User: The target is beta-L-arabinobiosidase (HypBA2) from Bifidobacterium longum subsp. longum.

Target sequence: TNVDSASKSTTNVAKDADVTGTTYAEKDTNYPAKNAVDGKTVMESFWGTKGSENKTDTLNIKFKDGKQKIDDIRLYFYQSSSSQTISGYAEPANYKLEYQKDDGTWAPIADQVRTPNYAGANYNRIQFTPVETTTIRVTFTPQAGMAVGVKEIEAYNT

Starting antibody Fv, numbered sequentially along each chain: VH: QVQLVQSGAEVKKPGASVKVSCKAFGYTFTGHALHWVRQAPGQGLEWVGWINPNSGNTNYAQKFQGRVTMTRDTSISTAYMELSRLRSDDTAVYYCARVYWGYDAFDIWGQGTMVTVSS VL: DIQMTQSPSSVSASVGDRVTIACRASESISSYLNWYQQRPGKAPQLLIYYASRLQSGVPSRFSGSGSGTDFTLTINSLQPEDFATYYCQQSWTYPYTFGGGTKLEIK

Co-folded model of the target and the binder:
Amino acid sequence: TNVDSASKSTTNVAKDADVTGTTYAEKDTNYPAKNAVDGKTVMESFWGTKGSENKTDTLNIKFKDGKQKIDDIRLYFYQSSSSQTISGYAEPANYKLEYQKDDGTWAPIADQVRTPNYAGANYNRIQFTPVETTTIRVTFTPQAGMAVGVKEIEAYNT
Amino acid sequence: QVQLVQSGAEVKKPGASVKVSCKAFGYTFTGHALHWVRQAPGQGLEWVGWINPNSGNTNYAQKFQGRVTMTRDTSISTAYMELSRLRSDDTAVYYCARVYWGYDAFDIWGQGTMVTVSS
Amino acid sequence: DIQMTQSPSSVSASVGDRVTIACRASESISSYLNWYQQRPGKAPQLLIYYASRLQSGVPSRFSGSGSGTDFTLTINSLQPEDFATYYCQQSWTYPYTFGGGTKLEIK
Repeated sequence: TNVDSASKSTTNVAKDADVTGTTYAEKDTNYPAKNAVDGKTVMESFWGTKGSENKTDTLNIKFKDGKQKIDDIRLYFYQSSSSQTISGYAEPANYKLEYQKDDGTWAPIADQVRTPNYAGANYNRIQFTPVETTTIRVTFTPQAGMAVGVKEIEAYNT
Repeated sequence: QVQLVQSGAEVKKPGASVKVSCKAFGYTFTGHALHWVRQAPGQGLEWVGWINPNSGNTNYAQKFQGRVTMTRDTSISTAYMELSRLRSDDTAVYYCARVYWGYDAFDIWGQGTMVTVSS
Repeated sequence: DIQMTQSPSSVSASVGDRVTIACRASESISSYLNWYQQRPGKAPQLLIYYASRLQSGVPSRFSGSGSGTDFTLTINSLQPEDFATYYCQQSWTYPYTFGGGTKLEIK
């Protein structure tokens, strides 16, 4: 599409995205990858990596409406509490953001301003130099002894 | 000017402990992860672990688990690495290094602290 | 743990030469590969991050390439100040690991 000259949008373009290619996507049938893009930030709607033997796991997000201009990603993590039956989850130790170029190769999202700079317990906002892409991916490194739960990932052109 | 300044050289006997400090200047200490890397004489670089200075959360290489403790004092922008039950093969220069989230490259390094373990 | 294999372990070259140093990861690290220069008695300094991005203040004769498992550092038109040891380092997953180093000696 040719929407480069369009005005900015407040629409979350990651909602209902195709999550095919996500590692550990389907192993925990209660917390599948689609929960990260369903538009809900509630505590039991998350993609969960508990039980994964992978050192890192990657959430793959292909936008349903094709190529989008984005400059703002929001990540919402699940963390277990003493009042919950769902245990073993905390925000990741690290996360890495990439976008897919037109030739199919991956590039880092440049000039990131993260709020907070480290992975925050719930809400994380990442602002960056705009990119045009069909697909983003986020690779998570868990804290030692913990799993990663992603309640939602959102993407905007702000 | 952004820099990391480490404590001075240490000479220790086997079985002792050492605590190395790393003071940050010129940037918001709690906004960047701080990593520790060591280098034995004439050898390459070996990652020890890191600390999130804001939360105090740590991650250690398995080789050092149980012997290393990383802490910080945010009021003086200083991180510490303590290594216990020292052996002769712990003799090395110990570096602290800052990373920006996202790329995890070590963009600022301390000057290094030589720790010598000899009987 | 991801093993980083660096070659050659040493190289001798003349001022003005082009020097290439290879780094191979034991499994894919995407492009999360960084290069450092270490002069004798000094701390390492970052040259290249994310495989190919030049750190601020580093001369343009340094360049990096590669993705996945195979990476290359290139120094075009070698200068006397480039005498040092070079290390690659993966930042894909903990523990972060380094190559064994390449000592560059000027003939």

Reply: All structures and binding effects here come from computed models of the complex, not from measurements.

User: Are heavy Gly31→Ser and Asp104→Asn predicted to weaken the interaction?

Reply: Yes, they weaken the predicted interaction greatly. Originally, the heavy Gly31 backbone hydrogen-bonds to target Asn117, while heavy Asp104 bonds to target Asn94 and forms a salt bridge with Lys96. Removing that charge may matter, but the mutant cannot be placed reliably, so its contacts are unknown. The starting antibody remains the working design.

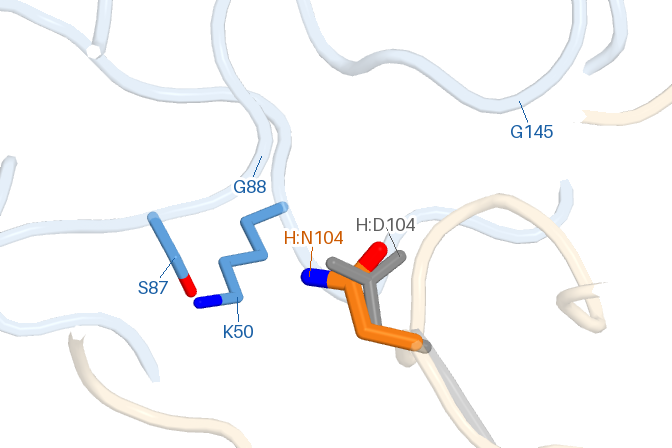
Heavy Asp104→Asn, with the old binder overlaid on the new pose, the old side chain gray, the new one orange, and target Lys50, Ser87, Gly88 and Gly145 blue. Here and below, any dashes link polar atoms that lie close in one sampled model; some don't hold up in repeat predictions, and the text doesn't count them.

User: Could light Tyr32→Gln and Ser91→Gln give a tighter modelled hold?

Reply: No, the modelled hold is looser. Light Tyr32 lies against target Lys96 and Glu98, which glutamine only grazes. Light Gln91 keeps the backbone bond to target Lys96 and adds packing there, but light Ser30 loses its bond to target Glu98. Losing the broad aromatic face is a plausible cause, though not an isolated one. Neither substitution is kept.

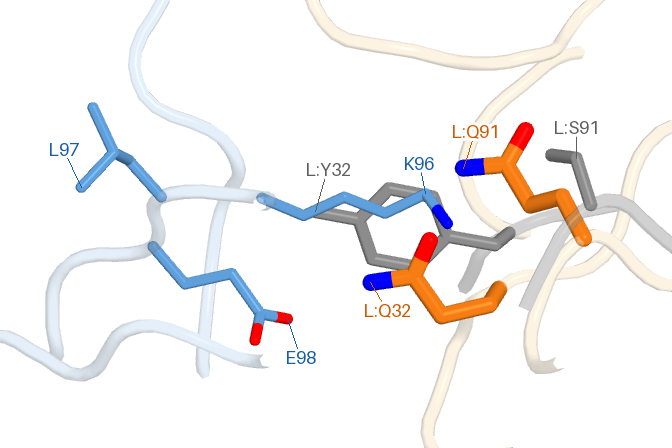
Light Tyr32→Gln and Ser91→Gln with target Lys96, Leu97 and Glu98.

User: Is the mutant with heavy Val99→Leu and light Tyr50→Ala a stronger predicted binder?

Reply: Yes, it is predicted to be far stronger, and it becomes the working design. Heavy residue 99 makes no lasting target contact in either form. Light Ala50 gives up tyrosine's contacts with target Glu98 and Ala107 but still meets Pro108. Light Ser31 now reaches that proline too, while heavy Tyr103 and light Tyr32 gain hydrogen bonds to the target backbone at Ile109 and Leu97, respectively. Trimming the ring may let neighbouring loops settle better, despite lost bonds to target Asn94.

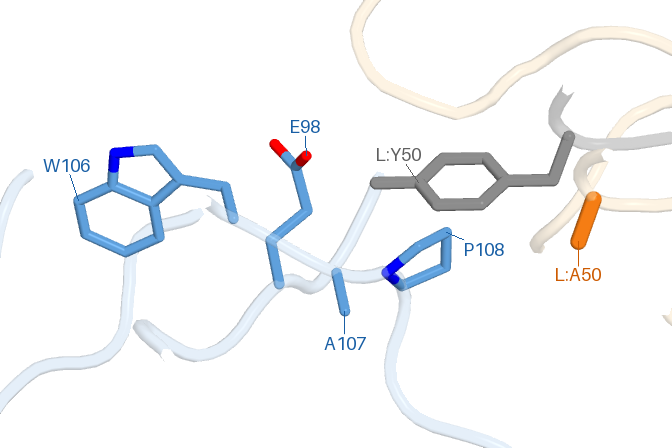
Light Tyr50→Ala with target Glu98, Trp106, Ala107 and Pro108.

User: We are deciding what to keep, so should we expect worse binding from heavy Asn54→Met with light Tyr96→Glu?

Reply: Yes, expect far worse than the working design, so both are dropped. Heavy Met54 still touches target Tyr118 but lacks asparagine's hydrogen bond to it. Light Tyr96 brushes target Asn94 and Lys96, whereas glutamate finds no steady partner. Bonds to target Asn117, Leu97 and Asn94 also disappear, and new contacts elsewhere apparently fail to compensate.

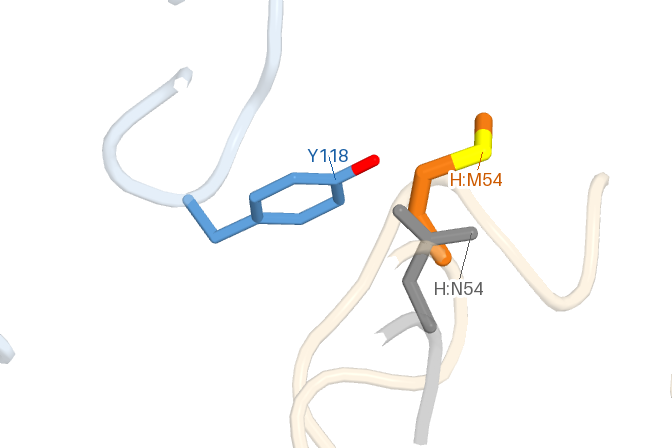
Heavy Asn54→Met with target Tyr118.

User: I'm considering ordering heavy Ala33→Ser, Leu99→Val and Trp101→Tyr. Is predicted binding better or worse?

Reply: Better; predicted binding improves slightly, making this the working design. Heavy Trp101 contacts target Asn117 and bonds to its backbone; tyrosine instead rests against both Asn117 and Tyr118, perhaps a better fit. Heavy residues 33 and 99 still have no steady contact, and heavy Asp104 loses its salt bridge. Valine's return suggests that leucine is not essential to the earlier gain.

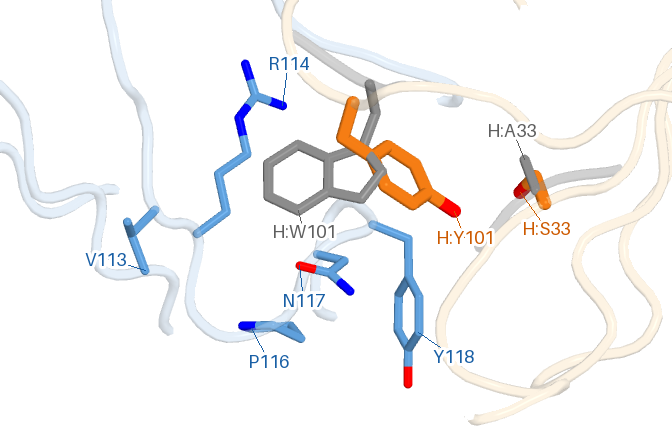
Heavy Trp101→Tyr and Ala33→Ser with target Arg114, Asn117 and Tyr118.

User: Does heavy Gly102→Ala weaken the computed interaction?

Reply: No, the computed interaction is essentially unaffected. Glycine only skims target Gln112 and Arg114, while alanine, with its added methyl, nestles against Gln112. However, heavy Tyr101 trades target Tyr118 for Arg114, and light Arg53 loses a salt bridge to target Asp111. Gains and losses may cancel, and the working design stands.

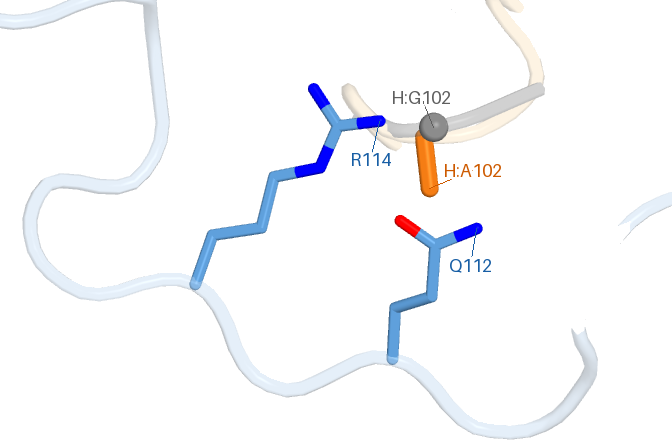
Heavy Gly102→Ala with target Gln112 and Arg114.

User: Could heavy Gly102→Ala together with light Thr93→Tyr tighten the predicted hold?

Reply: No, the predicted hold stays similar. Heavy Ala102 again meets target Gln112. Light Thr93 hardly reaches target Thr56, whereas tyrosine covers Lys55, Thr56 and Thr141. Meanwhile, heavy Tyr103 loses its packing against target Pro108, which may offset the added surface. Neither substitution is carried forward.

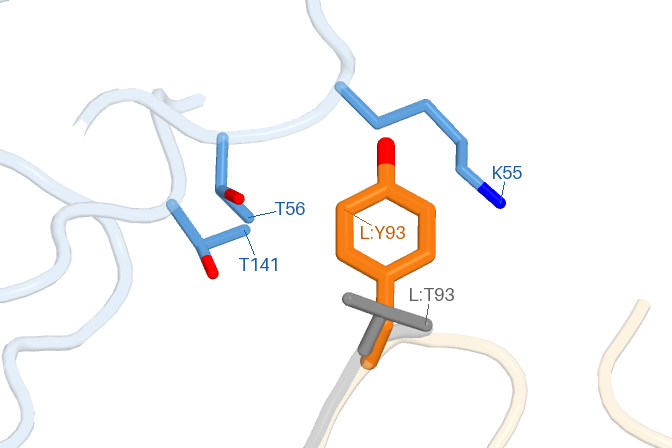
Light Thr93→Tyr with target Lys55, Thr56 and Thr141.

User: Is the heavy Ser33→Ala, Asn54→Arg and Tyr100→Trp mutant modelled as a stronger binder?

Reply: No, it is modelled as slightly weaker and is set aside. Heavy Arg54 preserves asparagine's hydrogen bond and packing with target Tyr118, and heavy residues 33 and 100 have no stable contact before or after. Heavy Tyr103 slips off target Pro108, but contacts at the substituted positions do not explain the decline.

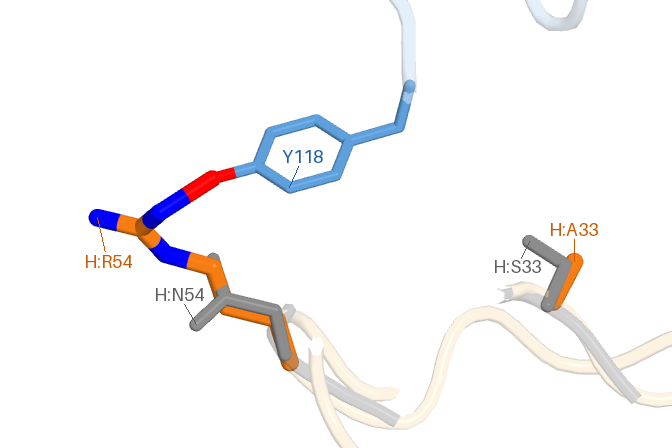
Heavy Asn54→Arg and Ser33→Ala with target Tyr118.

User: Before we choose what to keep, are heavy Gly31→Ser and His32→Tyr expected to worsen binding?

Reply: No, expected binding is about the same, and the working design stays. Heavy residue 31 bonds to target Asn117 through its backbone, which serine also supplies. Histidine and tyrosine at heavy position 32 both merely graze that asparagine. Serine's tolerance here casts suspicion on Asp104→Asn in the first mutant, although the background differs.

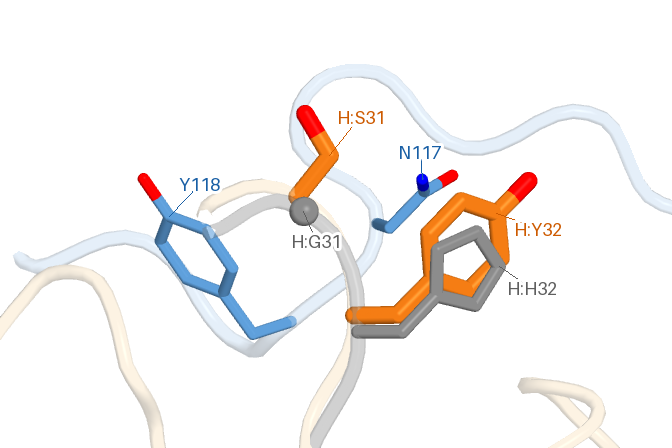
Heavy Gly31→Ser and His32→Tyr with target Asn117 and Tyr118.

User: If I order heavy Ser33→Phe, Tyr101→His and Gly102→Ala, should I expect better or worse binding?

Reply: Better; predicted binding improves slightly, and this becomes the working design. Unlike serine, heavy Phe33 reaches target Tyr118. Heavy His101 retains tyrosine's contacts with target Asn117 and Tyr118, and heavy Ala102 meets target Gln112. Heavy Thr30 and His32 gain contacts on this target loop, though heavy Asn54 loses its packing there. Since Ala102 alone changes little, the new aromatic contact is an attractive but unproven explanation.

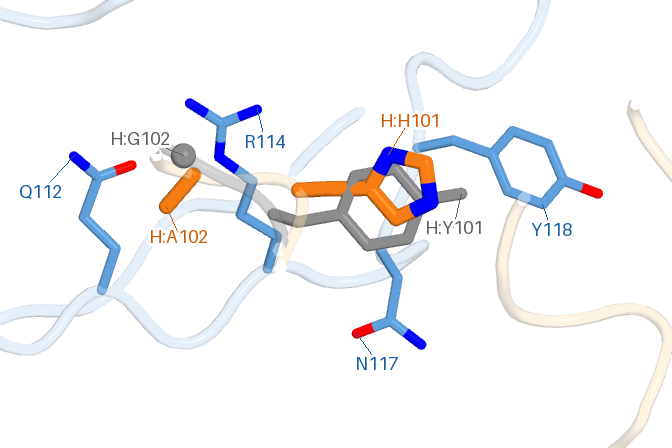
Heavy Tyr101→His and Gly102→Ala with target Gln112, Arg114, Asn117 and Tyr118.

User: Do heavy Phe33→Ala, Tyr100→Trp and His101→Gln weaken the modelled interaction?

Reply: Yes, the modelled interaction weakens, so none is kept. Heavy Ala33 scarcely reaches target Tyr118, although heavy Asn54 regains packing there. Heavy Trp100 is as peripheral as tyrosine, and heavy Gln101 retains contact with target Asn117 and Tyr118. The missing phenyl ring is a possible cause.

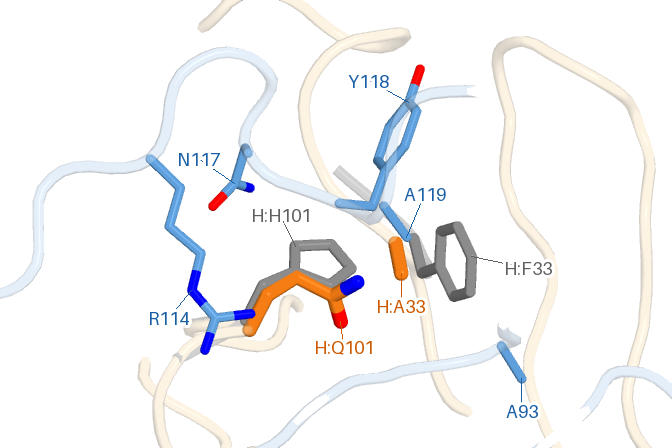
Heavy His101→Gln and Phe33→Ala with target Ala93, Arg114, Asn117 and Tyr118.

User: Could heavy Gly31→Thr give a tighter computed hold?

Reply: No, the computed hold stays similar, and glycine remains. The backbone bond to target Asn117 survives, again suggesting that this side chain matters little. Heavy His32 loses its bond to that asparagine, while heavy Tyr103 gains contact with target Gln112.

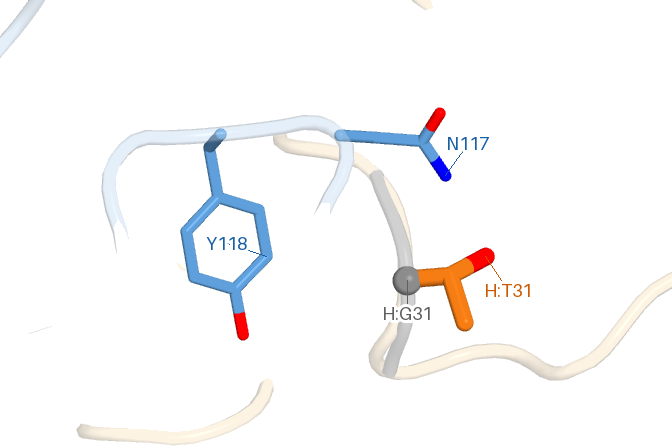
Heavy Gly31→Thr with target Asn117 and Tyr118.

User: Is the heavy Phe33→Ala, Tyr100→Trp and His101→Tyr mutant predicted to be stronger?

Reply: No, it is a weaker predicted binder and is dropped. Heavy Tyr101 covers target Asn117 and Tyr118 as histidine does, and heavy Trp100 only brushes target Gln112. Heavy Ala33 loses target Tyr118, and heavy Thr30 and His32 lose their bonds to that loop. A ring at 101 apparently cannot make up for the other changes.

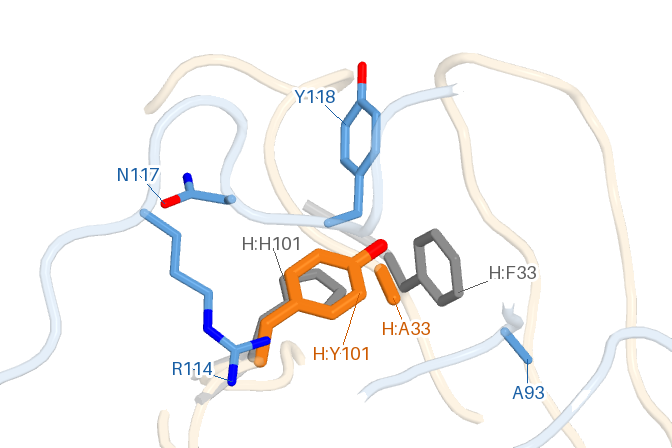
Heavy His101→Tyr and Phe33→Ala with target Ala93, Arg114, Asn117 and Tyr118.

User: For our shortlist, should we expect heavy Phe33→Ala, Tyr100→Trp and His101→Asn to bind worse than the working design?

Reply: Yes, expect far worse, so the working design stands. Heavy Ala33 replaces ring packing with a backbone bond to target Tyr118, and heavy Trp100 and Asn101 have no steady target contact. Only position 101 distinguishes this mutant from the glutamine and tyrosine versions, suggesting that asparagine is too short to span target Asn117 and Tyr118.

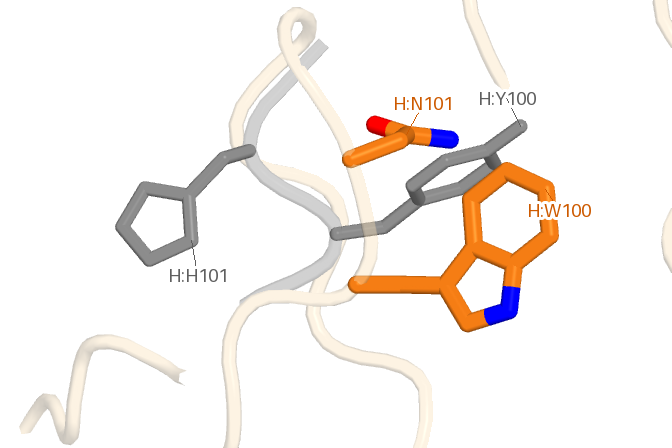
Heavy His101→Asn and Tyr100→Trp, with the old binder overlaid on the new pose and no target residue near enough to draw.

User: Which design is best overall, and what does this target want?

Reply: The best carries heavy Ala33→Phe, Trp101→His and Gly102→Ala, plus light Tyr50→Ala. It is predicted to bind far better than the start, with a confidently modelled interface.

Final sequence: VH: QVQLVQSGAEVKKPGASVKVSCKAFGYTFTGHFLHWVRQAPGQGLEWVGWINPNSGNTNYAQKFQGRVTMTRDTSISTAYMELSRLRSDDTAVYYCARVYHAYDAFDIWGQGTMVTVSS VL: DIQMTQSPSSVSASVGDRVTIACRASESISSYLNWYQQRPGKAPQLLIYAASRLQSGVPSRFSGSGSGTDFTLTINSLQPEDFATYYCQQSWTYPYTFGGGTKLEIK

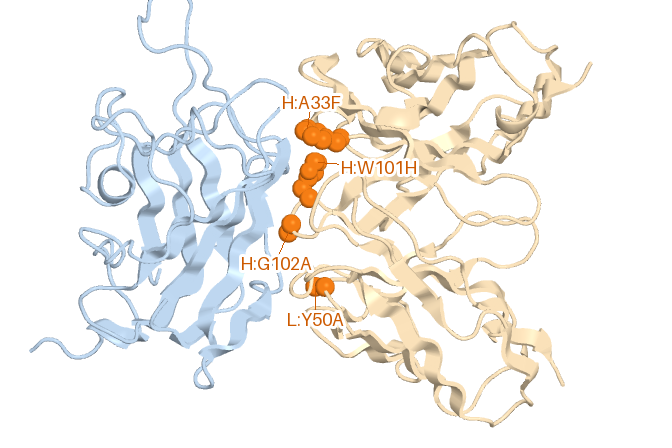
The final complex, with the target pale blue, the binder pale orange and side chains that differ from the start as orange spheres.

The predictions favor surrounding target Asn117 and Tyr118 with an aromatic ring at heavy 33, a hydrogen-bonding side chain at heavy 54 and a ring such as histidine at heavy 101. Heavy 31 contributes its backbone and tolerates serine or threonine. Around target Pro108, they favor a small residue at light 50, with heavy Tyr103 and light Tyr32 packing and bonding to the target backbone. Light Ser91, Trp92, Tyr94 and Tyr96 complete the interface around target Asn94 and Lys96.

They argue against asparagine at heavy 101. Less certainly, because these changes come in combinations, they also disfavor neutralizing heavy Asp104, removing the rings of heavy Phe33 or light Tyr32, and introducing heavy Met54, heavy Trp100 or light Glu96.